User: The site on my target, a DUF559 domain-containing protein, features a tryptophan beside a phenylalanine on a helix. I have an 86-residue minibinder for it.

Target: MVKSRVHRRKPFALNKPKRQTRKINKSSAFWQKLARTEPNNAEMTLYGIMCYLDLPYKYTGSGQFILMGCAPDFVHREKRKVVEMYGERWHDPSEEEARIKLFSMSDYQTLIVWQKELKPDNRKKLYKKLQEFELLV

Starting binder: DAEKEIRERAKAVKDPKIREEAVKFFVEKLKKYEKQANEAFLNVMSGAKPTKEKAEKLKKPLSAELSEMKALLLKKLADFIEKLNQ

Predicted starting complex, target first:
């Protein structure tokens, strides 16, 4: 009873395309992807600091504003300025110059703020850095 | 309330297990946004000596950003439901 055609008759139910259940329920990667464009804690803190200093930035890290193919974290509402929030775990200091040069190709000035600069002990320096950037022509 | 809106919209998810996972994820995310806004406020206050006027000026834009994040979260839930029902 060995049928050469039997090997072709894989269980027909196996190939039914009417899968009702999605395979997205257990993957943390799926849920992480869904949430990845929102501000993190450091970005919210920097936004708060800029608001405290009356610096008129808008959060754009979710893609509300695209510059040179990137979504900068913050864009100035009135000037061609962006501010980027960098974490030391994710960025090397050498990337700072490259990012500044990239955005300057569209006549944007860029300031990089590092997560360690958000510490209260560094706050006075950060305020000065942000205020000097606001005055930069 | 954004949490009630999440639960109401999630009723459109047909698979009960996926529905509960989605509700849990989106509600937890909403609560995280509220915590983030509050922590940002406190962190700014700890590094400054603000007047009451400056503190109130900070609350308004943080509340507005929180509202925008909640609106975006609801849009993502709607997109998720639309894809599941395809």
């Amino acid at each position: 009873m060995v049928k050469s055609r039997v090997h072709r008759r894989k269980p027909f139910a196996l190939n039914k395309p009417k899968r009702q259940t999605r395979k997205i329920n257990k993957s943390s990667a799926f849920w992480q992807k869904l949430a990845r464009t929102e501000p993190n804690n450091a970005e919210m803190t920097l936004y708060g600091i800029m608001c405290y200093l009356d610096l008129p930035y808008k959060y754009t890290g979710s893609g509300q504003f695209i510059l040179m193919g990137c979504a900068p974290d913050f864009v100035h509402r009135e000037k061609r300025k962006v501010v980027e929030m960098y974490g030391e775990r994710w960025h090397d200091p050498s990337e700072e110059e490259a990012r500044i040069k990239l955005f300057s190709m569209s006549d944007y000035q860029t300031l990089i703020v590092w997560q360690k600069e958000l510490k209260p002990d560094n706050r006075k320096k950060l305020y000065k850095k942000l205020q000097e950037f606001e005055l930069l022509v | 309330d954004a949490e009630k809106e999440i639960r109401e919209r999630a009723k459109a998810v047909k698979d009960p297990k996926i529905r509960e996972e989605a509700v849990k994820f989106f509600v937890e995310k909403l609560k995280k946004y509220e915590k983030q806004a509050n922590e940002a406020f406190l962190n700014v206050m700890s590094g400054a000596k603000p007047t009451k006027e400056k503190a109130e000026k900070l609350k308004k834009p943080l509340s507005a950003e929180l509202s925008e994040m909640k609106a975006l979260l609801l849009k993502k839930l709607a997109d998720f439901i639309e894809k599941l029902n395809q």

Expert: The binder's second and third helices lie across that site, from target Phe30 and Trp31 to Tyr52. Every structure and outcome here is computed, and none comes from an assay. Each mutant is compared with the parent, the best design so far.

User: Is the mutant with phenylalanines 26 and 80 to valine likely to gain or lose affinity?

Expert: Likely neither, so the parent stays. Val26 loses target Trp31 and Leu34, Val80 keeps only target Phe30, and the binder shifts. The contacts don't explain why shedding both rings costs so little.

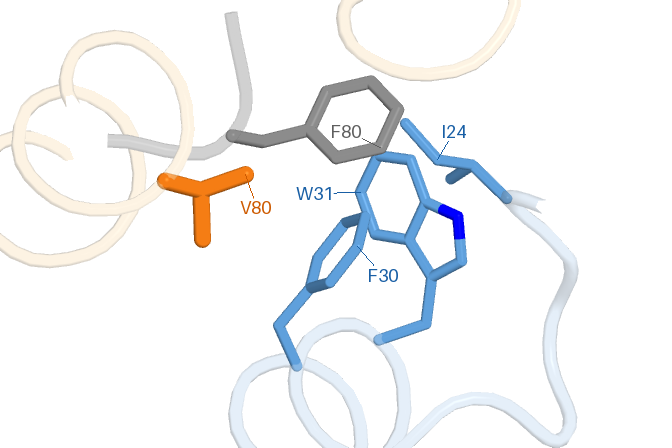
Phenylalanine 80 to valine, old side chain gray and new orange, with target Ile24, Phe30 and Trp31 in blue. Dashes in these pictures mark polar contacts in a single prediction; the text goes by what most predictions agree on, which may be fewer bonds.

User: Will methionine 69 to arginine with phenylalanine 80 to tyrosine engage the target more strongly?

Expert: Yes, far more strongly in the prediction, making this the parent. Arg69 keeps methionine's contact with target Pro39 and adds a hydrogen bond to the Thr37 backbone. Tyr80 still lies against target Phe30 and Trp31. Both add hydrogen-bonding groups while keeping bulk, but neither can be credited alone.

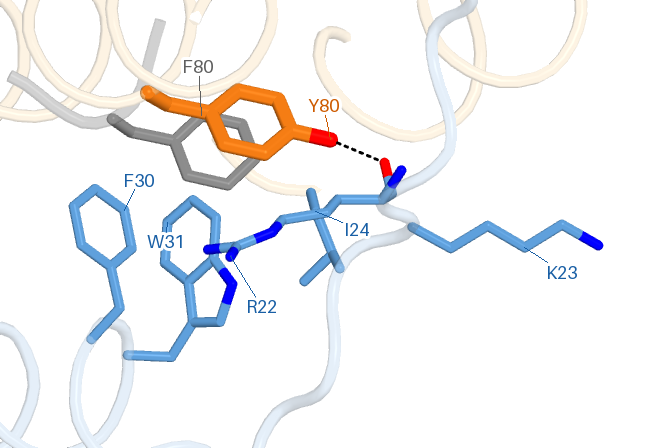
Phenylalanine 80 to tyrosine, near target Phe30 and Trp31.

User: Is glutamate 21 to aspartate an improvement?

Expert: No, a predicted regression. Glu21 grazes target Lys23 and Ile24, while the shorter aspartate makes no lasting contact. Lost reach, or aspartate's poorer fit in helices, may be responsible.

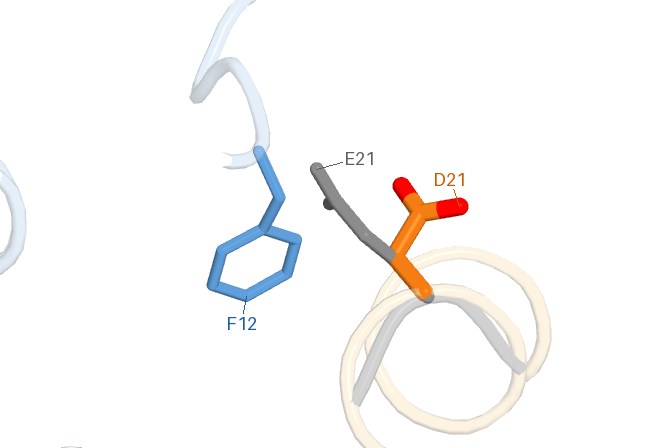
Glutamate 21 to aspartate, with target Phe12 and the old binder overlaid on the new pose.

User: Suppose leucine 84 to asparagine is introduced. What happens?

Expert: Binding probably weakens. Leu84 rests against target Gln20, but Asn84 finds no partner, and binder Lys76 loses target Phe30. A small polar residue may support this helix end less well.

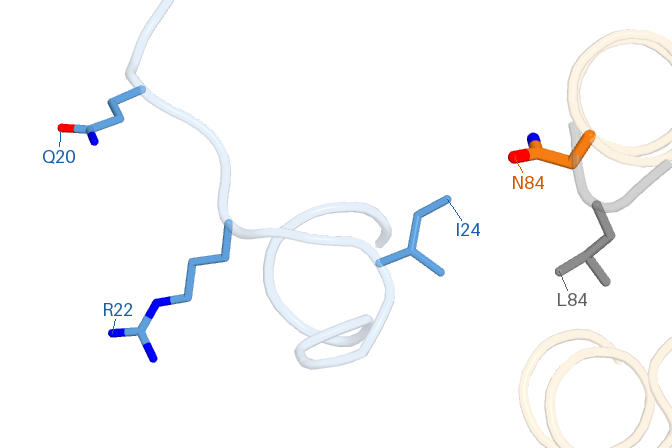
Leucine 84 to asparagine, near target Gln20, Arg22 and Ile24.

User: True or false: alanine 12 to glutamine with lysine 76 to asparagine weakens binding.

Expert: True, as modelled. Position 12 stays clear of the target. Lys76 lies along target Phe30, Trp31 and Leu34 and hydrogen-bonds to the Phe30 backbone, whereas Asn76 reaches only Leu34. The shorter chain is the likelier cause.

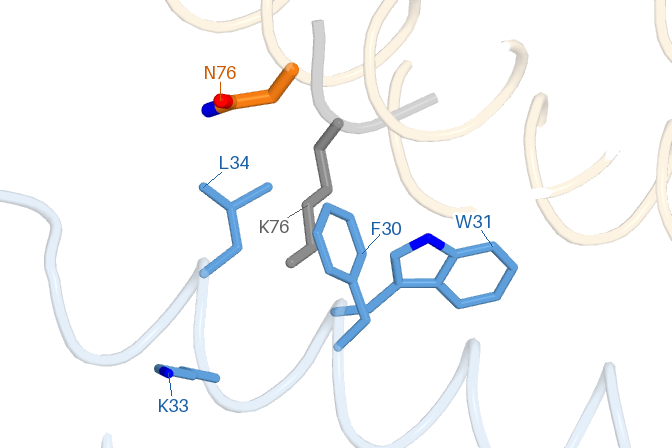
Lysine 76 to asparagine, near target Phe30, Trp31 and Leu34.

User: I can only afford mutants that improve binding. Does lysine 29 to arginine qualify?

Expert: It does: predicted binding rises, and it becomes the parent. Both residues form a salt bridge with target Glu38, and arginine's broad guanidinium group may hold the carboxylate better. That is tentative, since binder Arg69 also loses its bond to target Thr37.

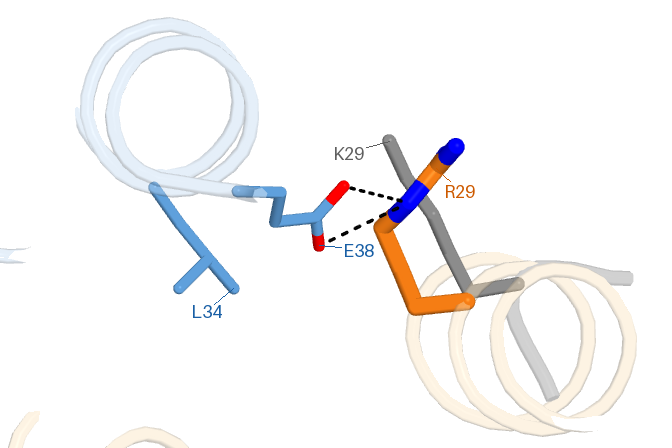
Lysine 29 to arginine, near target Leu34 and Glu38.

User: Should arginine 69 to methionine with tyrosine 80 to arginine gain or lose affinity?

Expert: It likely loses a great deal. Met69 trades target Pro39 for Thr37 and Tyr59. Arg80 still meets target Phe30 and Trp31 but lacks the hydrogen bond that the parent's Tyr80 makes to target Ser27. The binder shifts, breaking polar links to target Glu38 and Pro39, which may account for the drop.

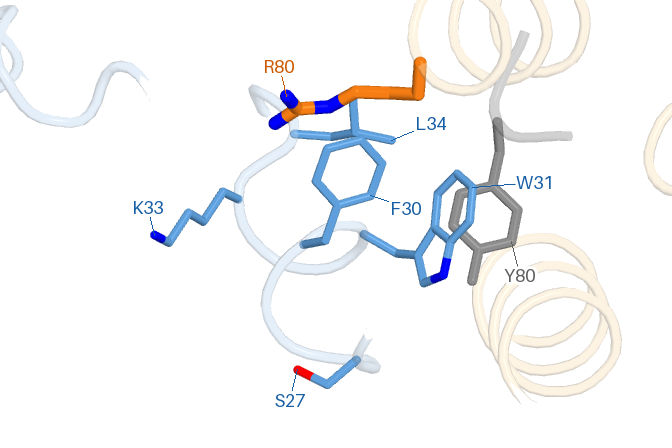
Tyrosine 80 to arginine, near target Ser27, Phe30 and Trp31.

User: Will arginine 69 to lysine with tyrosine 80 to phenylalanine bind more strongly?

Expert: No, it is predicted to bind far less strongly. No reliable pose emerges, so new contacts can't be read. Charge and ring are conserved, suggesting that the guanidinium beside target Pro39, the hydroxyl at target Ser27, or both matter.

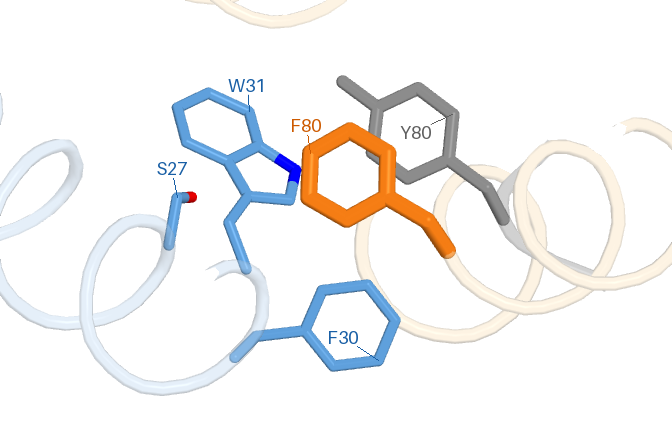
Tyrosine 80 to phenylalanine, with target Ser27, Phe30 and Trp31.

User: Does phenylalanine 25 to tyrosine with arginine 69 to leucine improve binding?

Expert: No, it is a large predicted regression. Tyr25 keeps target Trp31 and Leu34 and adds a hydrogen bond to the Trp31 backbone, while Leu69 still touches target Pro39. These contacts don't explain it, though losing Arg69 is common to this and the previous two mutants.

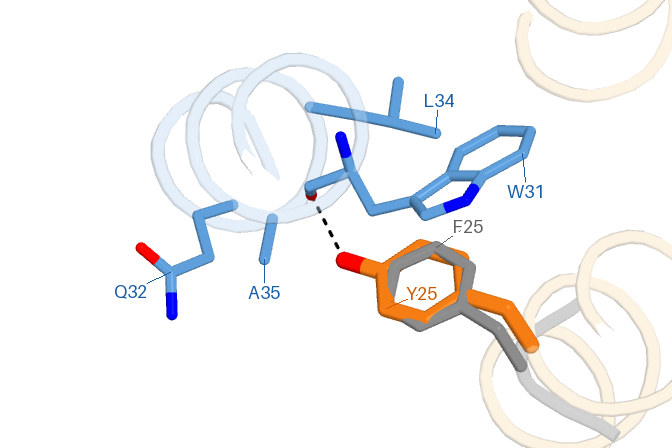
Phenylalanine 25 to tyrosine, near target Trp31 and Leu34.

User: What happens with proline 61 to alanine and glutamate 65 to phenylalanine?

Expert: Binding likely improves, and this becomes the parent. Ala61 keeps proline's contact with target Cys51 and may steady the third helix. Glu65 touches target Met44 and Tyr47, while Phe65 also covers Pro39 and Tyr59. A ring plausibly suits that largely nonpolar patch better than a carboxylate.

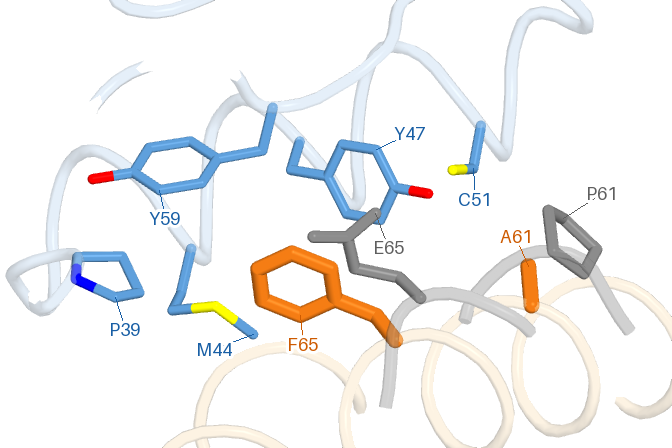
Proline 61 to alanine and glutamate 65 to phenylalanine, with target Pro39, Met44, Tyr47, Cys51 and Tyr59.

User: True or false: lysine 83 to leucine with leucine 84 to valine makes a weaker binder.

Expert: False, it is modelled as stronger and is the new parent. Neither position holds the target in the outgoing parent. Leu83 now nestles against target Lys26 and Phe30, Val84 brushes Ser27, and binder Asp79 also reaches Phe30. Covering more of that ring probably helps.

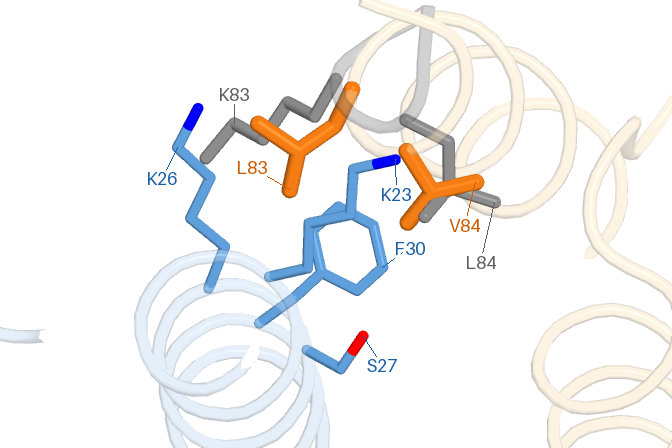
Lysine 83 to leucine and leucine 84 to valine, near target Lys26, Ser27 and Phe30.

User: Does isoleucine 18 to leucine earn a place in my budget?

Expert: It doesn't, as predicted binding is flat. A faint touch on target Lys23 becomes one on Ser27, so this position seems peripheral.

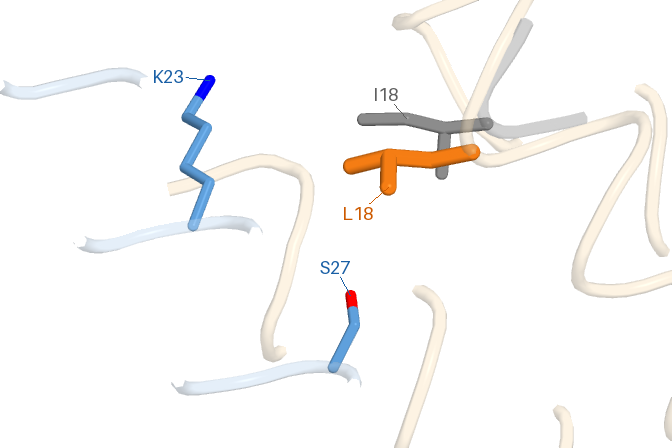
Isoleucine 18 to leucine, near target Lys23 and Ser27.

User: Is lysine 17 to glutamate with arginine 29 to methionine likely to gain or lose affinity?

Expert: Likely to lose. Glu17 only skims target Gln20. Met29 touches target Glu38 but cannot pair with its charge, and binder Lys32 loses its salt bridge there too. Binder Arg69 picks one up, apparently without compensating.

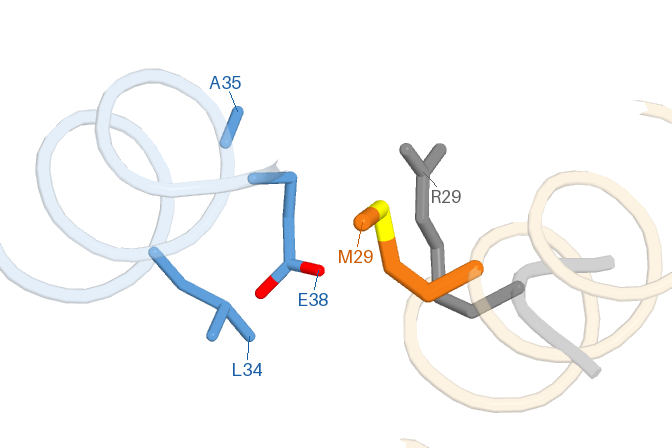
Arginine 29 to methionine, near target Leu34 and Glu38.

User: Will lysine 17 to glutamate with leucine 73 to tyrosine grip more strongly?

Expert: No, far less strongly by prediction. Position 17 makes no contact. Leu73 scarcely meets target Leu34, whereas Tyr73 presses on it and hydrogen-bonds to target Glu38. Yet binder Lys32 loses Glu38, and binder Gln36 and Arg69 lose target Pro39, so the ring may crowd that loop.

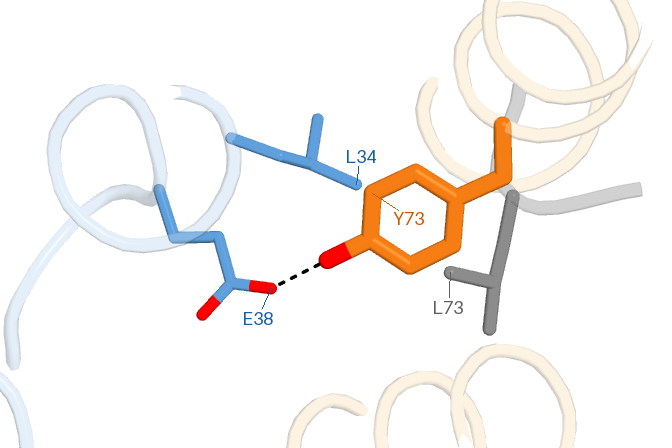
Leucine 73 to tyrosine, near target Leu34 and Glu38.

User: Is lysine 17 to glutamate with tyrosine 33 to methionine an improvement?

Expert: No, predicted binding is neither better nor worse. Met33 gives up tyrosine's hydrogen bond and packing with target Glu38, which seem dispensable. Glu17, again without contacts, appears tolerated, pointing to Met29 and Tyr73 as the trouble in the previous two mutants.

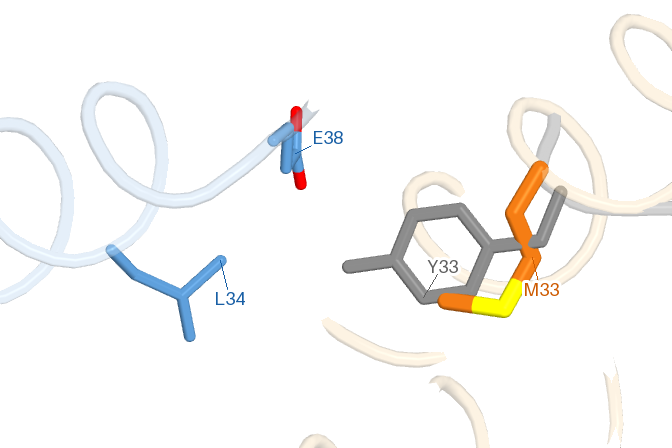
Tyrosine 33 to methionine, near target Leu34 and Glu38.

User: Suppose we revert phenylalanine 65 to glutamate and leucine 83 to lysine.

Expert: Binding would probably weaken. Glu65 keeps only target Tyr47, and Lys83 leaves target Lys26 and Phe30. With Ala61 and Val84 still present, this supports nonpolar packing at 65, 83 or both.

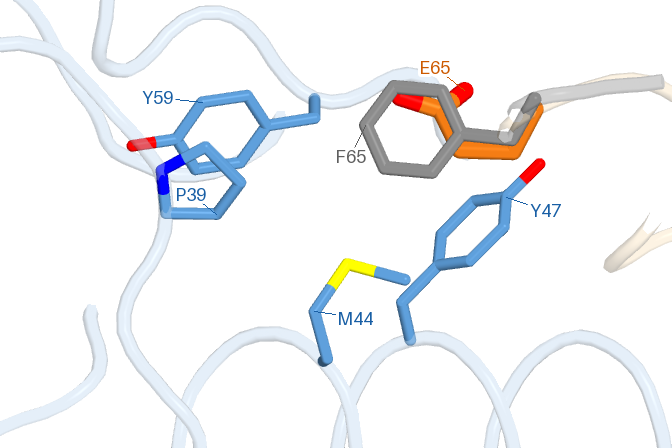
Phenylalanine 65 to glutamate, near target Pro39, Met44, Tyr47 and Tyr59.

User: True or false: lysine 76 to tyrosine with glutamine 86 to arginine weakens binding.

Expert: False, predicted binding barely shifts, and the parent stays. Tyr76 extends lysine's contact with target Leu34 to Phe30, Lys33 and Thr37, while Arg86 drops glutamine's glancing contacts with target Lys23 and Lys26. The broader footprint brings no evident gain.

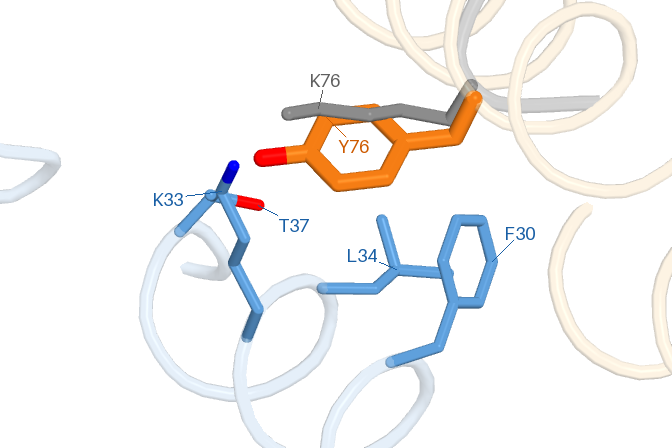
Lysine 76 to tyrosine, near target Phe30, Lys33, Leu34 and Thr37.

User: Which design is best overall, and what does this target want?

Expert: The best carries Arg29, Ala61, Phe65, Arg69, Tyr80, Leu83 and Val84. It is predicted to bind far better than the start, with a confidently modelled interface.

Final binder: DAEKEIRERAKAVKDPKIREEAVKFFVERLKKYEKQANEAFLNVMSGAKPTKEKAEKLKKALSAFLSERKALLLKKLADYIELVNQ

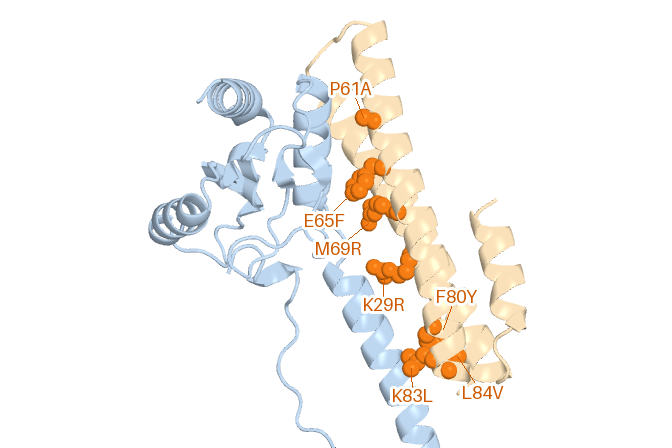
The final complex, target pale blue and binder pale orange, with side chains that differ from the start as orange spheres.

The predictions favor aromatic and nonpolar cover on two target patches: binder Phe25, Tyr80 and Leu83 around target Phe30 and Trp31, and binder Phe65 over target Pro39, Met44, Tyr47 and Tyr59. Between them, they favor binder Arg29 paired with target Glu38 and binder Arg69 beside target Pro39. Arg69 and Tyr80 are best kept together, since their shares are never separated. Binder Gln36, Asn43 and Val44 meet target Asn41, Arg123 and Tyr52 respectively, but go untested.

The predictions argue against losing the positive charge at binder position 29, placing a bulky ring at 73, restoring charges at 65 and 83 together, or using short polar side chains at 21, 76 and 84.